The target was an outer membrane protein from Gammaproteobacteria.

Target sequence: MQKRLIALAILAASASVSSQADIVGATAGAYMWKQSWDGDVKAGSDSIDMNDDLGYDDETGKSFYVALEHPVPVLPNIRLQSTDLDISEKGTLTKPYTFDGKVYTVGEEVQSTTDLSHIDGTFYYEILDNWVNLDVGLTVRMFDGEVSIKGASGEGAIEIDAPIPMAYVNARFELPLTGLYASALGNVIAYGDNKVTDMTLALGYELGILGLELGYRNFDVQLEDDNEEANVTVDGYFLGVVIDI

Starting minibinder sequence: DDEAERAQEAILEALVLAVFAASGRPPDSPKARRFFEAMLLALAVMIGGLDAESFERLFERLLDDYRRR

Co-folded model of the target and the binder:
Amino acid sequence: MQKRLIALAILAASASVSSQADIVGATAGAYMWKQSWDGDVKAGSDSIDMNDDLGYDDETGKSFYVALEHPVPVLPNIRLQSTDLDISEKGTLTKPYTFDGKVYTVGEEVQSTTDLSHIDGTFYYEILDNWVNLDVGLTVRMFDGEVSIKGASGEGAIEIDAPIPMAYVNARFELPLTGLYASALGNVIAYGDNKVTDMTLALGYELGILGLELGYRNFDVQLEDDNEEANVTVDGYFLGVVIDI
Amino acid sequence: DDEAERAQEAILEALVLAVFAASGRPPDSPKARRFFEAMLLALAVMIGGLDAESFERLFERLLDDYRRR
Repeated sequence: MQKRLIALAILAASASVSSQADIVGATAGAYMWKQSWDGDVKAGSDSIDMNDDLGYDDETGKSFYVALEHPVPVLPNIRLQSTDLDISEKGTLTKPYTFDGKVYTVGEEVQSTTDLSHIDGTFYYEILDNWVNLDVGLTVRMFDGEVSIKGASGEGAIEIDAPIPMAYVNARFELPLTGLYASALGNVIAYGDNKVTDMTLALGYELGILGLELGYRNFDVQLEDDNEEANVTVDGYFLGVVIDI
Repeated sequence: DDEAERAQEAILEALVLAVFAASGRPPDSPKARRFFEAMLLALAVMIGGLDAESFERLFERLLDDYRRR
């Protein structure tokens, strides 16, 4: 679903712009992200460890992005990105846990899924366009996922489908005549004791319109509400290809 | 001039089309509608932060494009 939506967005935007307007640049990329999951969730007095209790470890997911830049003043540029970010594992609980009205007990084997797959829509302006390219804007992240736990009392599940606004920054440094570049891209939102950050660092090499990109992405969520806490980190290296027109 | 206005209209339409495509066209599901509305709000915030008159013109165009799509 997300991949088809991004592909349709690329096709639709390209067809519209090429027929009716000037465009300065278009970029599309795809990468494979090795995702190391860490964290814990707390309900009441007990904290469940995603590694030790739920059995989470490593997973691999794909991400696709496209960006369109144009010279029209006042209107922002747009970047769209789809990310697969999900894991399913079996684990043995060391503590009791209540989820979606279902109670799971100590020593119980459970199968759980955490799906934080999402689409990012970003509007941004280019603040600097010299030896450093600096973009600043606003991202809307829409999750299309769920958290589920299946055990002796049945399966509990909660869908994750809330849009999250975040501040967006992307800095790109190009070494002249080499085709080499480095970039740092970040999305962040903080509200009270809650914080979401997502940072991508990349090194790449472009020859003509084609490029290779190697990087590291860190997605970190800290949520706190009364007696409930969730601390989730997903990070790891990625390798991908880029088309830059 | 007329070329500048055509360019603005073309880019605005491309932005709205990209949002439609990313949200599922038309945005009939609750998830798709929430994303589409959040993106339009984000666009309005970005434009409104730069110039009120440009925001009003852009907002009217986005509403017209949404109704047609």

All structures and binding effects described here were predicted by computation, and none was measured.

Trial 1 made Gln8Thr/Leu15Met/Val19Thr in the binder's first helix. Gln8 had rested on target Val72 and Leu15 on target Ile78, while Val19 grazed target Ile78 and Phe123. The predicted interaction with the target benefited greatly, and this variant became the running best. The binder shifted: Met15 lay against target Val66, Leu68, Ile78 and Leu80, Thr19 met target Phe64 and Ile119, and Thr8 made only glancing contact. Binder Leu12 and Phe20 also gained contacts. The helix probably sat better on the target's hydrophobic strands, though no single substitution could be credited.

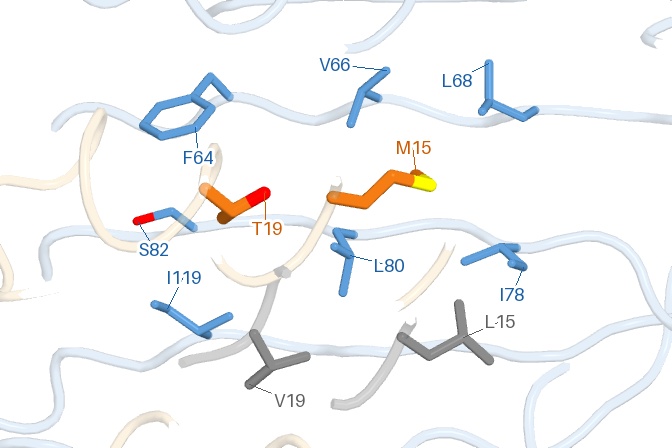
Leu15Met/Val19Thr near target Phe64, Leu68, Leu80 and Ile119, with the old binder overlaid on the new pose (old side chains gray, new orange, target blue). Here and below, any dashes link polar atoms that lie close in one sampled model; the text counts only contacts that most of the models share.

Trial 2 tried Met15Val/Lys31Val/Ala42Gln. Met15 had covered the patch around target Leu68; in helix 2, Lys31 had formed a salt bridge with target Asp144, and Ala42 had touched target Phe123 and Leu138. I'd call this set a heavy loser for predicted binding, and it was dropped. The variant could not be placed reliably on the target. Removing a charge pair, shortening a hydrophobic side chain and crowding an amide against a nonpolar surface were all plausible causes.

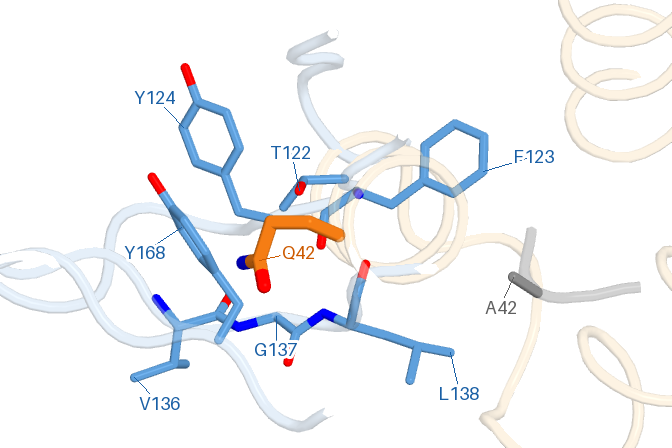
Ala42Gln, overlaid on the earlier design's pose, near target Phe123, Gly137 and Leu138.

Trial 3 was Ala4Val/Phe55Trp/Glu60Gln. Ala4 had brushed target Val72 and Leu75. In helix 3, Phe55 had lain on target Leu138, Pro165, Met166 and Ile189, and Glu60 had hydrogen-bonded to target Tyr191. In summary, predicted binding moved in no clear direction, and the running best stayed. Trp55 kept the same partners, Val4 reached target Leu75, and Gln60 lost the hydrogen bond. The site around target Pro165 apparently had room for either aromatic ring.

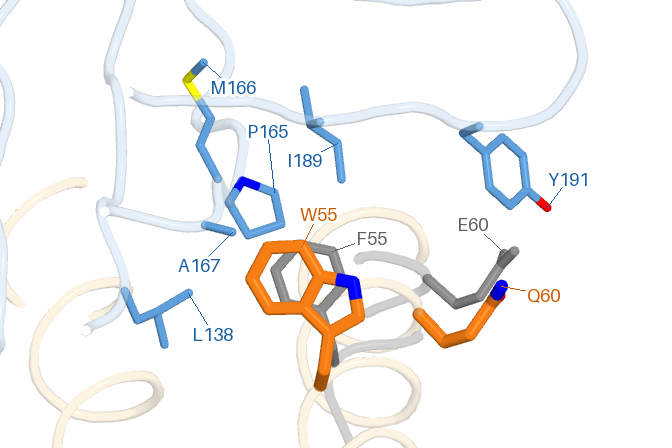
Phe55Trp/Glu60Gln with target Leu138, Pro165, Ile189 and Tyr191.

Trial 4 introduced Thr8Val/Arg25Ile/Leu62Ala. Thr8 had skimmed target Leu75 and Ile78, the loop residue Arg25 had touched target Ile119 and paired with Asp144, and Leu62 had rested on target Pro163 and Pro165. The likely effect, as modelled, was neither stronger nor weaker binding, so the set was not kept. Val8 met target Leu75, Ile25 stayed beside target Asp144 without a salt bridge, and Ala62 lost contact. A new hydrogen bond from binder Ser23 to target Ser82 may have offset the losses.

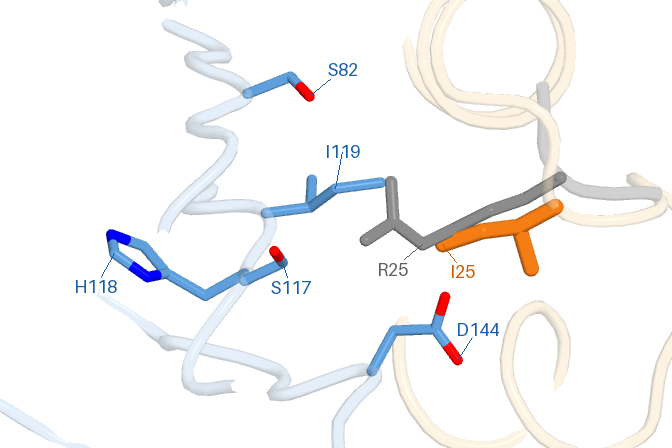
Arg25Ile with target Ser82, Ile119 and Asp144.

Trial 5 tested Ala18Trp/Leu62Gln/Tyr66His. Ala18 had just reached target Ile10 and Ala13, Leu62 had contacted the same two target prolines, and Tyr66 had leaned on target Asp161 and Ala162. The computed interaction was essentially unaffected, and the running best stood. Trp18 lay on target Phe64 and Val66, while binder Thr19 and Met15 respectively lost those partners; Gln62 and His66 had no lasting contact. The large ring seemed mostly to replace existing packing.

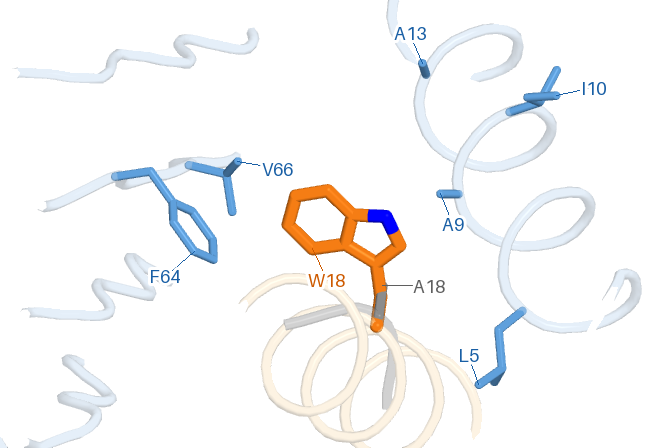
Ala18Trp with target Ile10, Ala13, Phe64 and Val66.

Trial 6 made Ala18Gly/Leu43Tyr/Glu60Asp. Ala18 had grazed target Ile10, Leu43 in helix 2 had sat against target Pro76 and Phe123, and Glu60 had hydrogen-bonded to target Tyr191. I'd call the combination a major loser in the prediction, and it was discarded. No dependable binding geometry emerged. Tyrosine may have been too bulky and polar for the leucine's site, and glycine may have loosened helix 1.

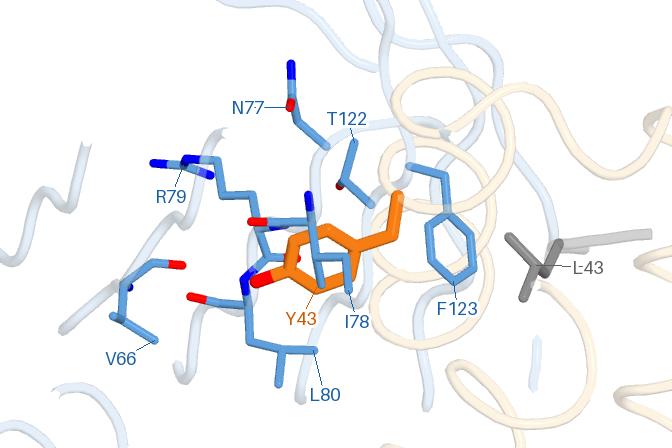
Leu43Tyr, overlaid on the earlier design's pose, near target Ile78, Leu80 and Phe123.

Trial 7 tried Asp1Ser/Arg25Ile/Ile47Val. Asp1 had lacked a steady partner, Arg25 had paired with target Asp144, and Ile47 in helix 2 had touched target Leu75. In summary, the direction of predicted binding was upward, and this became the running best. Ser1 stayed free, Val47 lightly touched the target loop around Leu75, and Ile25 lay against target Asp144. Binder Ser23 hydrogen-bonded to target Ser82, but it had also done so in trial 4 without a net gain, so the contacts did not explain the improvement.

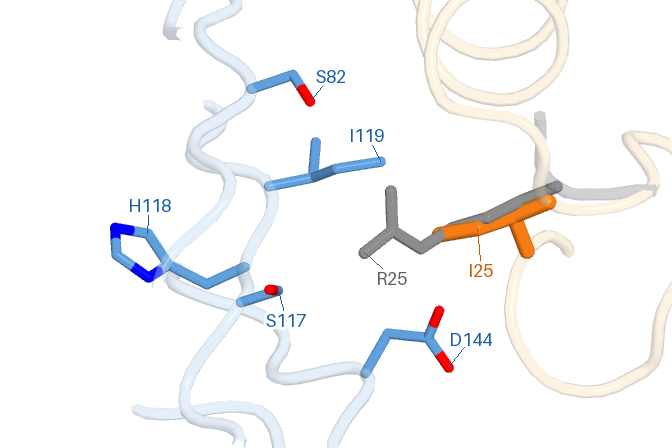
Arg25Ile beside target Ser82, His118, Ile119 and Asp144.

Trial 8 was Ala14Val/Ala22Val/Ala38Gly. In helix 1, Ala14 had been free of the target and Ala22 had met target Phe64; Ala38 in helix 2 had met target Pro163. The expected effect was weaker binding, and the set was rejected. Val14 remained free, Val22 kept the same partner, and Gly38 only brushed target Val140. Lost packing may have contributed, as may replacing three alanines with residues less favorable to a helix.

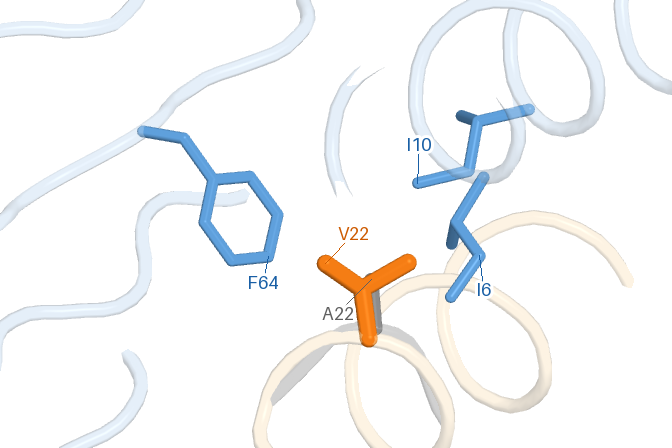
Ala22Val with target Ile6, Ile10 and Phe64.

Trial 9 tested Ala14Val/Ala22Val/Glu56Arg. Of the old residues, only Ala22 had held a steady contact, with target Phe64. The modelled interaction suffered badly, leaving the running best in place. The binder moved, putting Val14 on target Leu68 and Val22 on target Val66 and Ser82, while Arg56 stayed unengaged. Binder Leu12 left target Ile78 and Phe123. Two setbacks cast suspicion on the shared valine pair, without isolating either member.

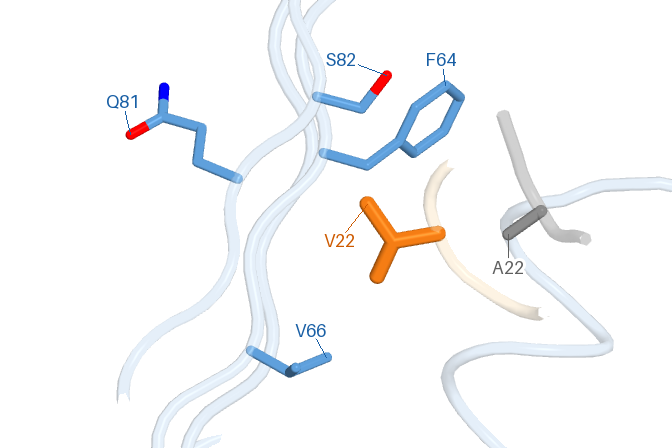
Ala22Val with target Phe64, Val66 and Ser82.

Trial 10 introduced Ala22Gln/Met46Phe/Leu62Val. Ala22 had touched target Phe64 and Leu62 target Pro165, while Met46 in helix 2 had spanned target Pro76, Phe123, Tyr124, Tyr125, Gly137 and Leu138. In summary, computed binding went steeply downward, and nothing was kept. Gln22 and Phe46 retained the old partners, Val62 switched to target Pro163, and binder Val45 lost target Leu138. These modest changes hardly explained the drop, although a rigid ring may have fitted less well than flexible methionine.

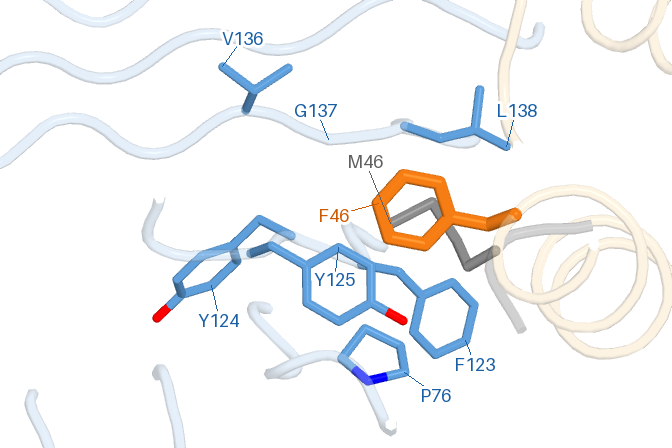
Met46Phe with target Pro76, Phe123, Tyr125 and Leu138.

Trial 11 made Ile11Thr/Leu17Glu/Thr19Ile in helix 1. Ile11 had contacted target Val17, Ala21 and Ile78, Leu17 nothing consistently, and Thr19 target Phe64, Leu80 and Ile119. Binding was predicted to get neither stronger nor weaker, so the running best remained. Ile19 added target Ile10, Gln81 and Ser82, Thr11 kept only faint contact, and Glu17 had no partner. Packing gained at one position perhaps balanced packing lost at another.

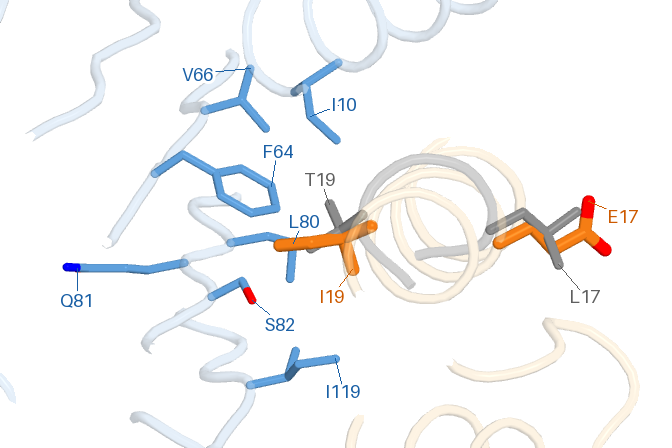
Thr19Ile/Leu17Glu with target Ile10, Phe64, Leu80 and Ile119.

Trial 12 tried Leu12Phe/Phe35Tyr/Leu43Met. Both leucines had touched target Phe123, and Phe35 in helix 2 had covered target Leu80, Ile119, Asp120, Gly121, Val140 and Met142. The predicted interaction suffered severely, and the variant was set aside. Its position on the target was too uncertain to assign contacts. Although the substitutions looked conservative, this closely packed, largely nonpolar surface may have had little room for a new ring or a buried hydroxyl.

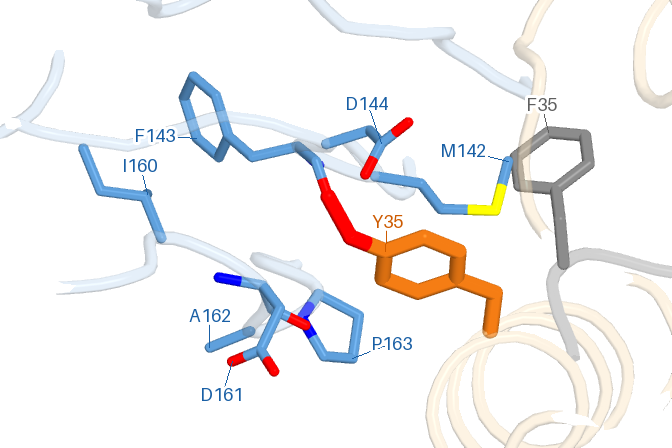
Phe35Tyr with target Met142, Asp144, Asp161 and Pro163.

Trial 13 was Ala14Glu/Lys31Glu/Phe59Glu. Ala14 had been free, Lys31 had paired with target Asp144 and touched Met142 and Asp161, and Phe59 in helix 3 had rested on target Pro165 and Tyr191. I'd call it a big loser for modelled binding, and it was not carried forward. Glu31 sat close to both target aspartates, Glu59 only grazed target Leu8, and Glu14 stayed free. Binder Arg69 also lost its salt bridge to target Asp161. Charge repulsion and lost aromatic packing probably both mattered.

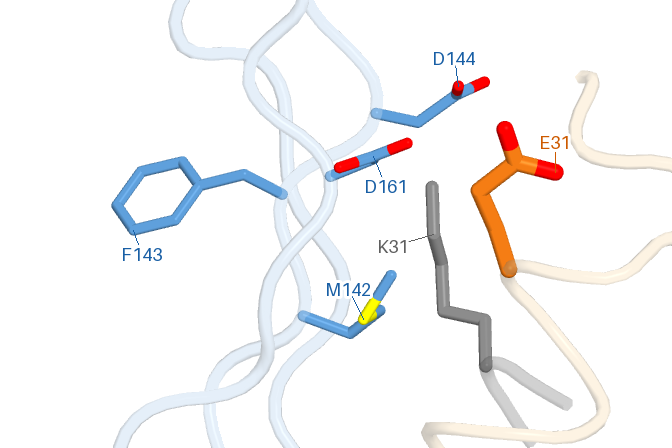
Lys31Glu with target Met142, Asp144 and Asp161.

Trial 14 tested Met15Ile/Lys31Ala/Leu58Ser. Met15 had covered target Val66, Leu68, Ile78 and Leu80, Lys31 had paired with target Asp144, and Leu58 in helix 3 had met target Leu138 and Pro165. In summary, predicted binding moved sharply downward, and the running best held. In a shifted pose, Ile15 kept only target Leu80, Ala31 skimmed target Met142, and Ser58 lost contact. Each helix gave up an attachment, so the damage was plausibly shared.

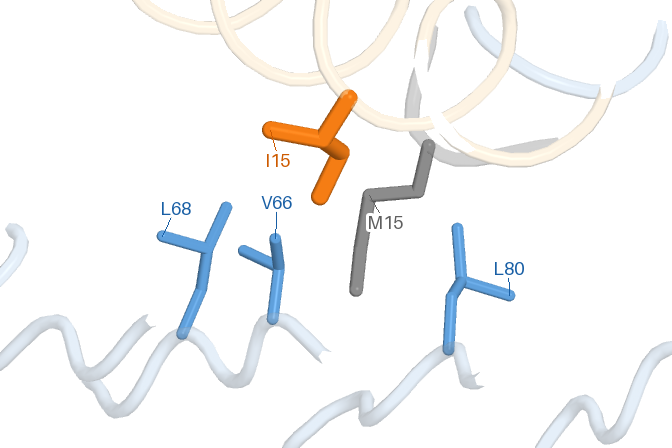
Met15Ile near target Val66, Leu68 and Leu80, with the old binder overlaid on the new pose.

Trial 15 introduced Ala21Val/Ala42Phe/Arg69Glu. Ala21 had made no lasting contact, Ala42 had sat on target Phe123 and Leu138, and the terminal Arg69 had paired with target Asp161. The expected effect was much weaker binding, and the set was dropped. Phe42 additionally reached target Thr139, Val140 and Pro165, but binder Val45 and Leu58 came off target Leu138. Val21 and Glu69 had no partners. The ring may have propped the surfaces apart, compounding the loss of the salt bridge.

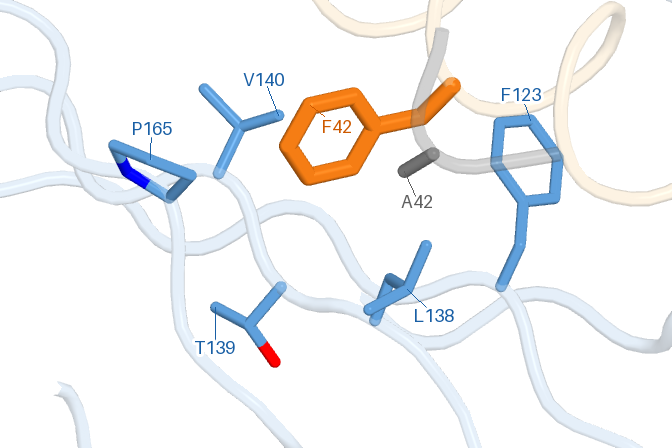
Ala42Phe with target Phe123, Leu138, Val140 and Pro165.

Trial 16 made Glu5Trp/Met15Arg/Ala18Val in helix 1. Glu5 had brushed target Leu75, Met15 had occupied the patch around target Leu68, and Ala18 had touched target Ile10. The computed interaction suffered greatly, so the running best was retained. Arg15 left the patch for target Val17, and neither Trp5 nor Val18 held a contact. The hydrophobic strands probably offered nothing to compensate for burying arginine's charge.

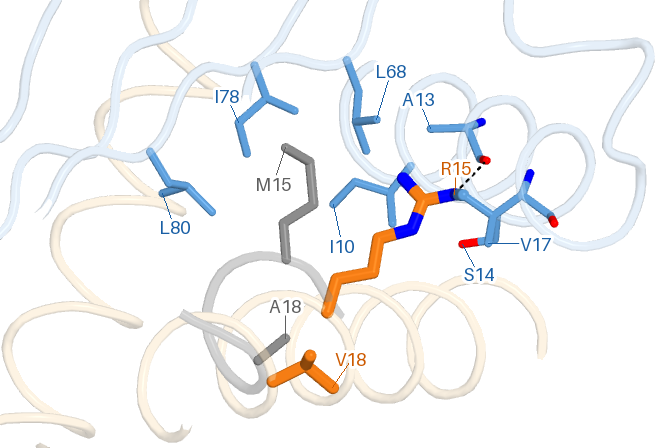
Met15Arg/Ala18Val with target Ile10, Val17, Leu68 and Leu80.

Trial 17 tried Ala38Asp/Val47Leu/Leu62Glu. Ala38 had rested on target Pro163 and Leu62 on target Pro165, while Val47 had skimmed the target loop around Leu75. I'd call this a loser by a wide margin for predicted binding, and it was discarded. The pose changed, with Asp38 against target Val140 and Pro163, Leu47 still in light contact, and Glu62 just reaching target Leu11. A carboxylate on that nonpolar surface was a likely cost, though it was not tested alone.

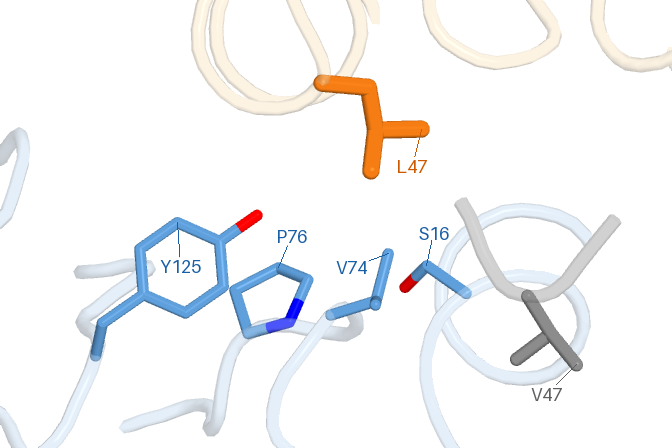
Val47Leu near target Val74, Pro76 and Tyr125, with the old binder overlaid on the new pose.

Trial 18 was Ala14Glu/Met15Leu/Ile25Arg. Ala14 had been free, Met15 had covered its hydrophobic patch, and Ile25 had lain against target Asp144. In summary, predicted binding showed no clear movement, and the running best stayed. Leu15 kept target Leu68, Ile78 and Leu80, and Glu14 made no contact. Arg25 regained its salt bridge as binder Ser23 lost its hydrogen bond. Leucine thus seemed an adequate replacement, suggesting that methionine alone had not produced the gain in trial 1.

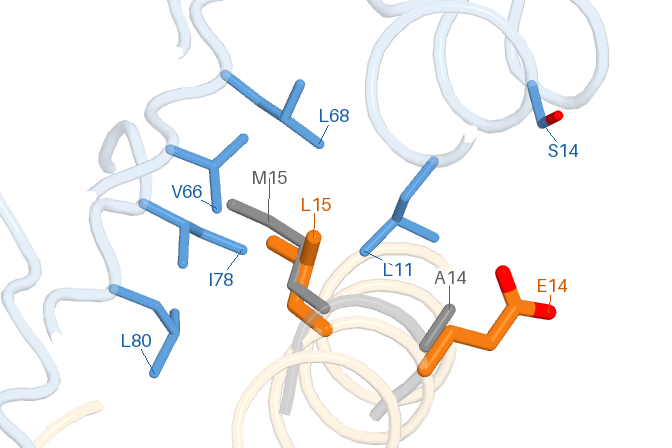
Met15Leu/Ala14Glu with target Val66, Leu68, Ile78 and Leu80.

The overall best came from trial 7. It carried Asp1Ser/Gln8Thr/Leu15Met/Val19Thr/Arg25Ile/Ile47Val and was predicted to bind far better than the start, with a confidently modelled interface.

Final sequence: SDEAERATEAILEAMVLATFAASGIPPDSPKARRFFEAMLLALAVMVGGLDAESFERLFERLLDDYRRR

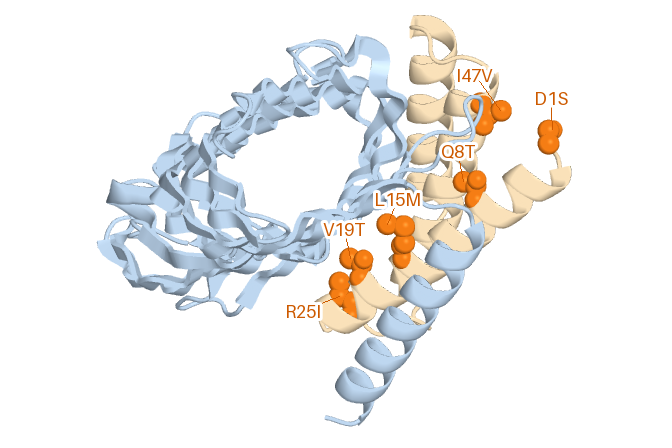
The final complex, with the target pale blue, the binder pale orange and the side chains that differ from the start as orange spheres.

The predictions favored a binder that laid closely fitting hydrophobic side chains across the target's strands, although substitutions always came in groups and each positional preference was an inference. On helix 1, they favored methionine or leucine at position 15, facing target Leu68, Ile78 and Leu80, supported by binder Leu12 and by threonine or isoleucine at 19. On helix 2, binder Phe35, Met39, Leu43 and Met46 covered the surface around target Phe123 and Val140, with small alanines at binder positions 38 and 42. Helix 3 contributed an aromatic ring at 55, plus Leu58 and Phe59, around target Pro165. Positive charges at binder Lys31, Arg34 and Arg69 complemented target Asp144 and Asp161.

Binder positions 8 and 25 tolerated different side chains, and the contact at 62 appeared dispensable. The predictions disfavored sets that put a beta-branched or charged residue at 15, enlarged Ala22 or Ala42, replaced Ala38, Leu43 or Met46, removed the positive charge at 31 or 69, or made 58 or 59 polar.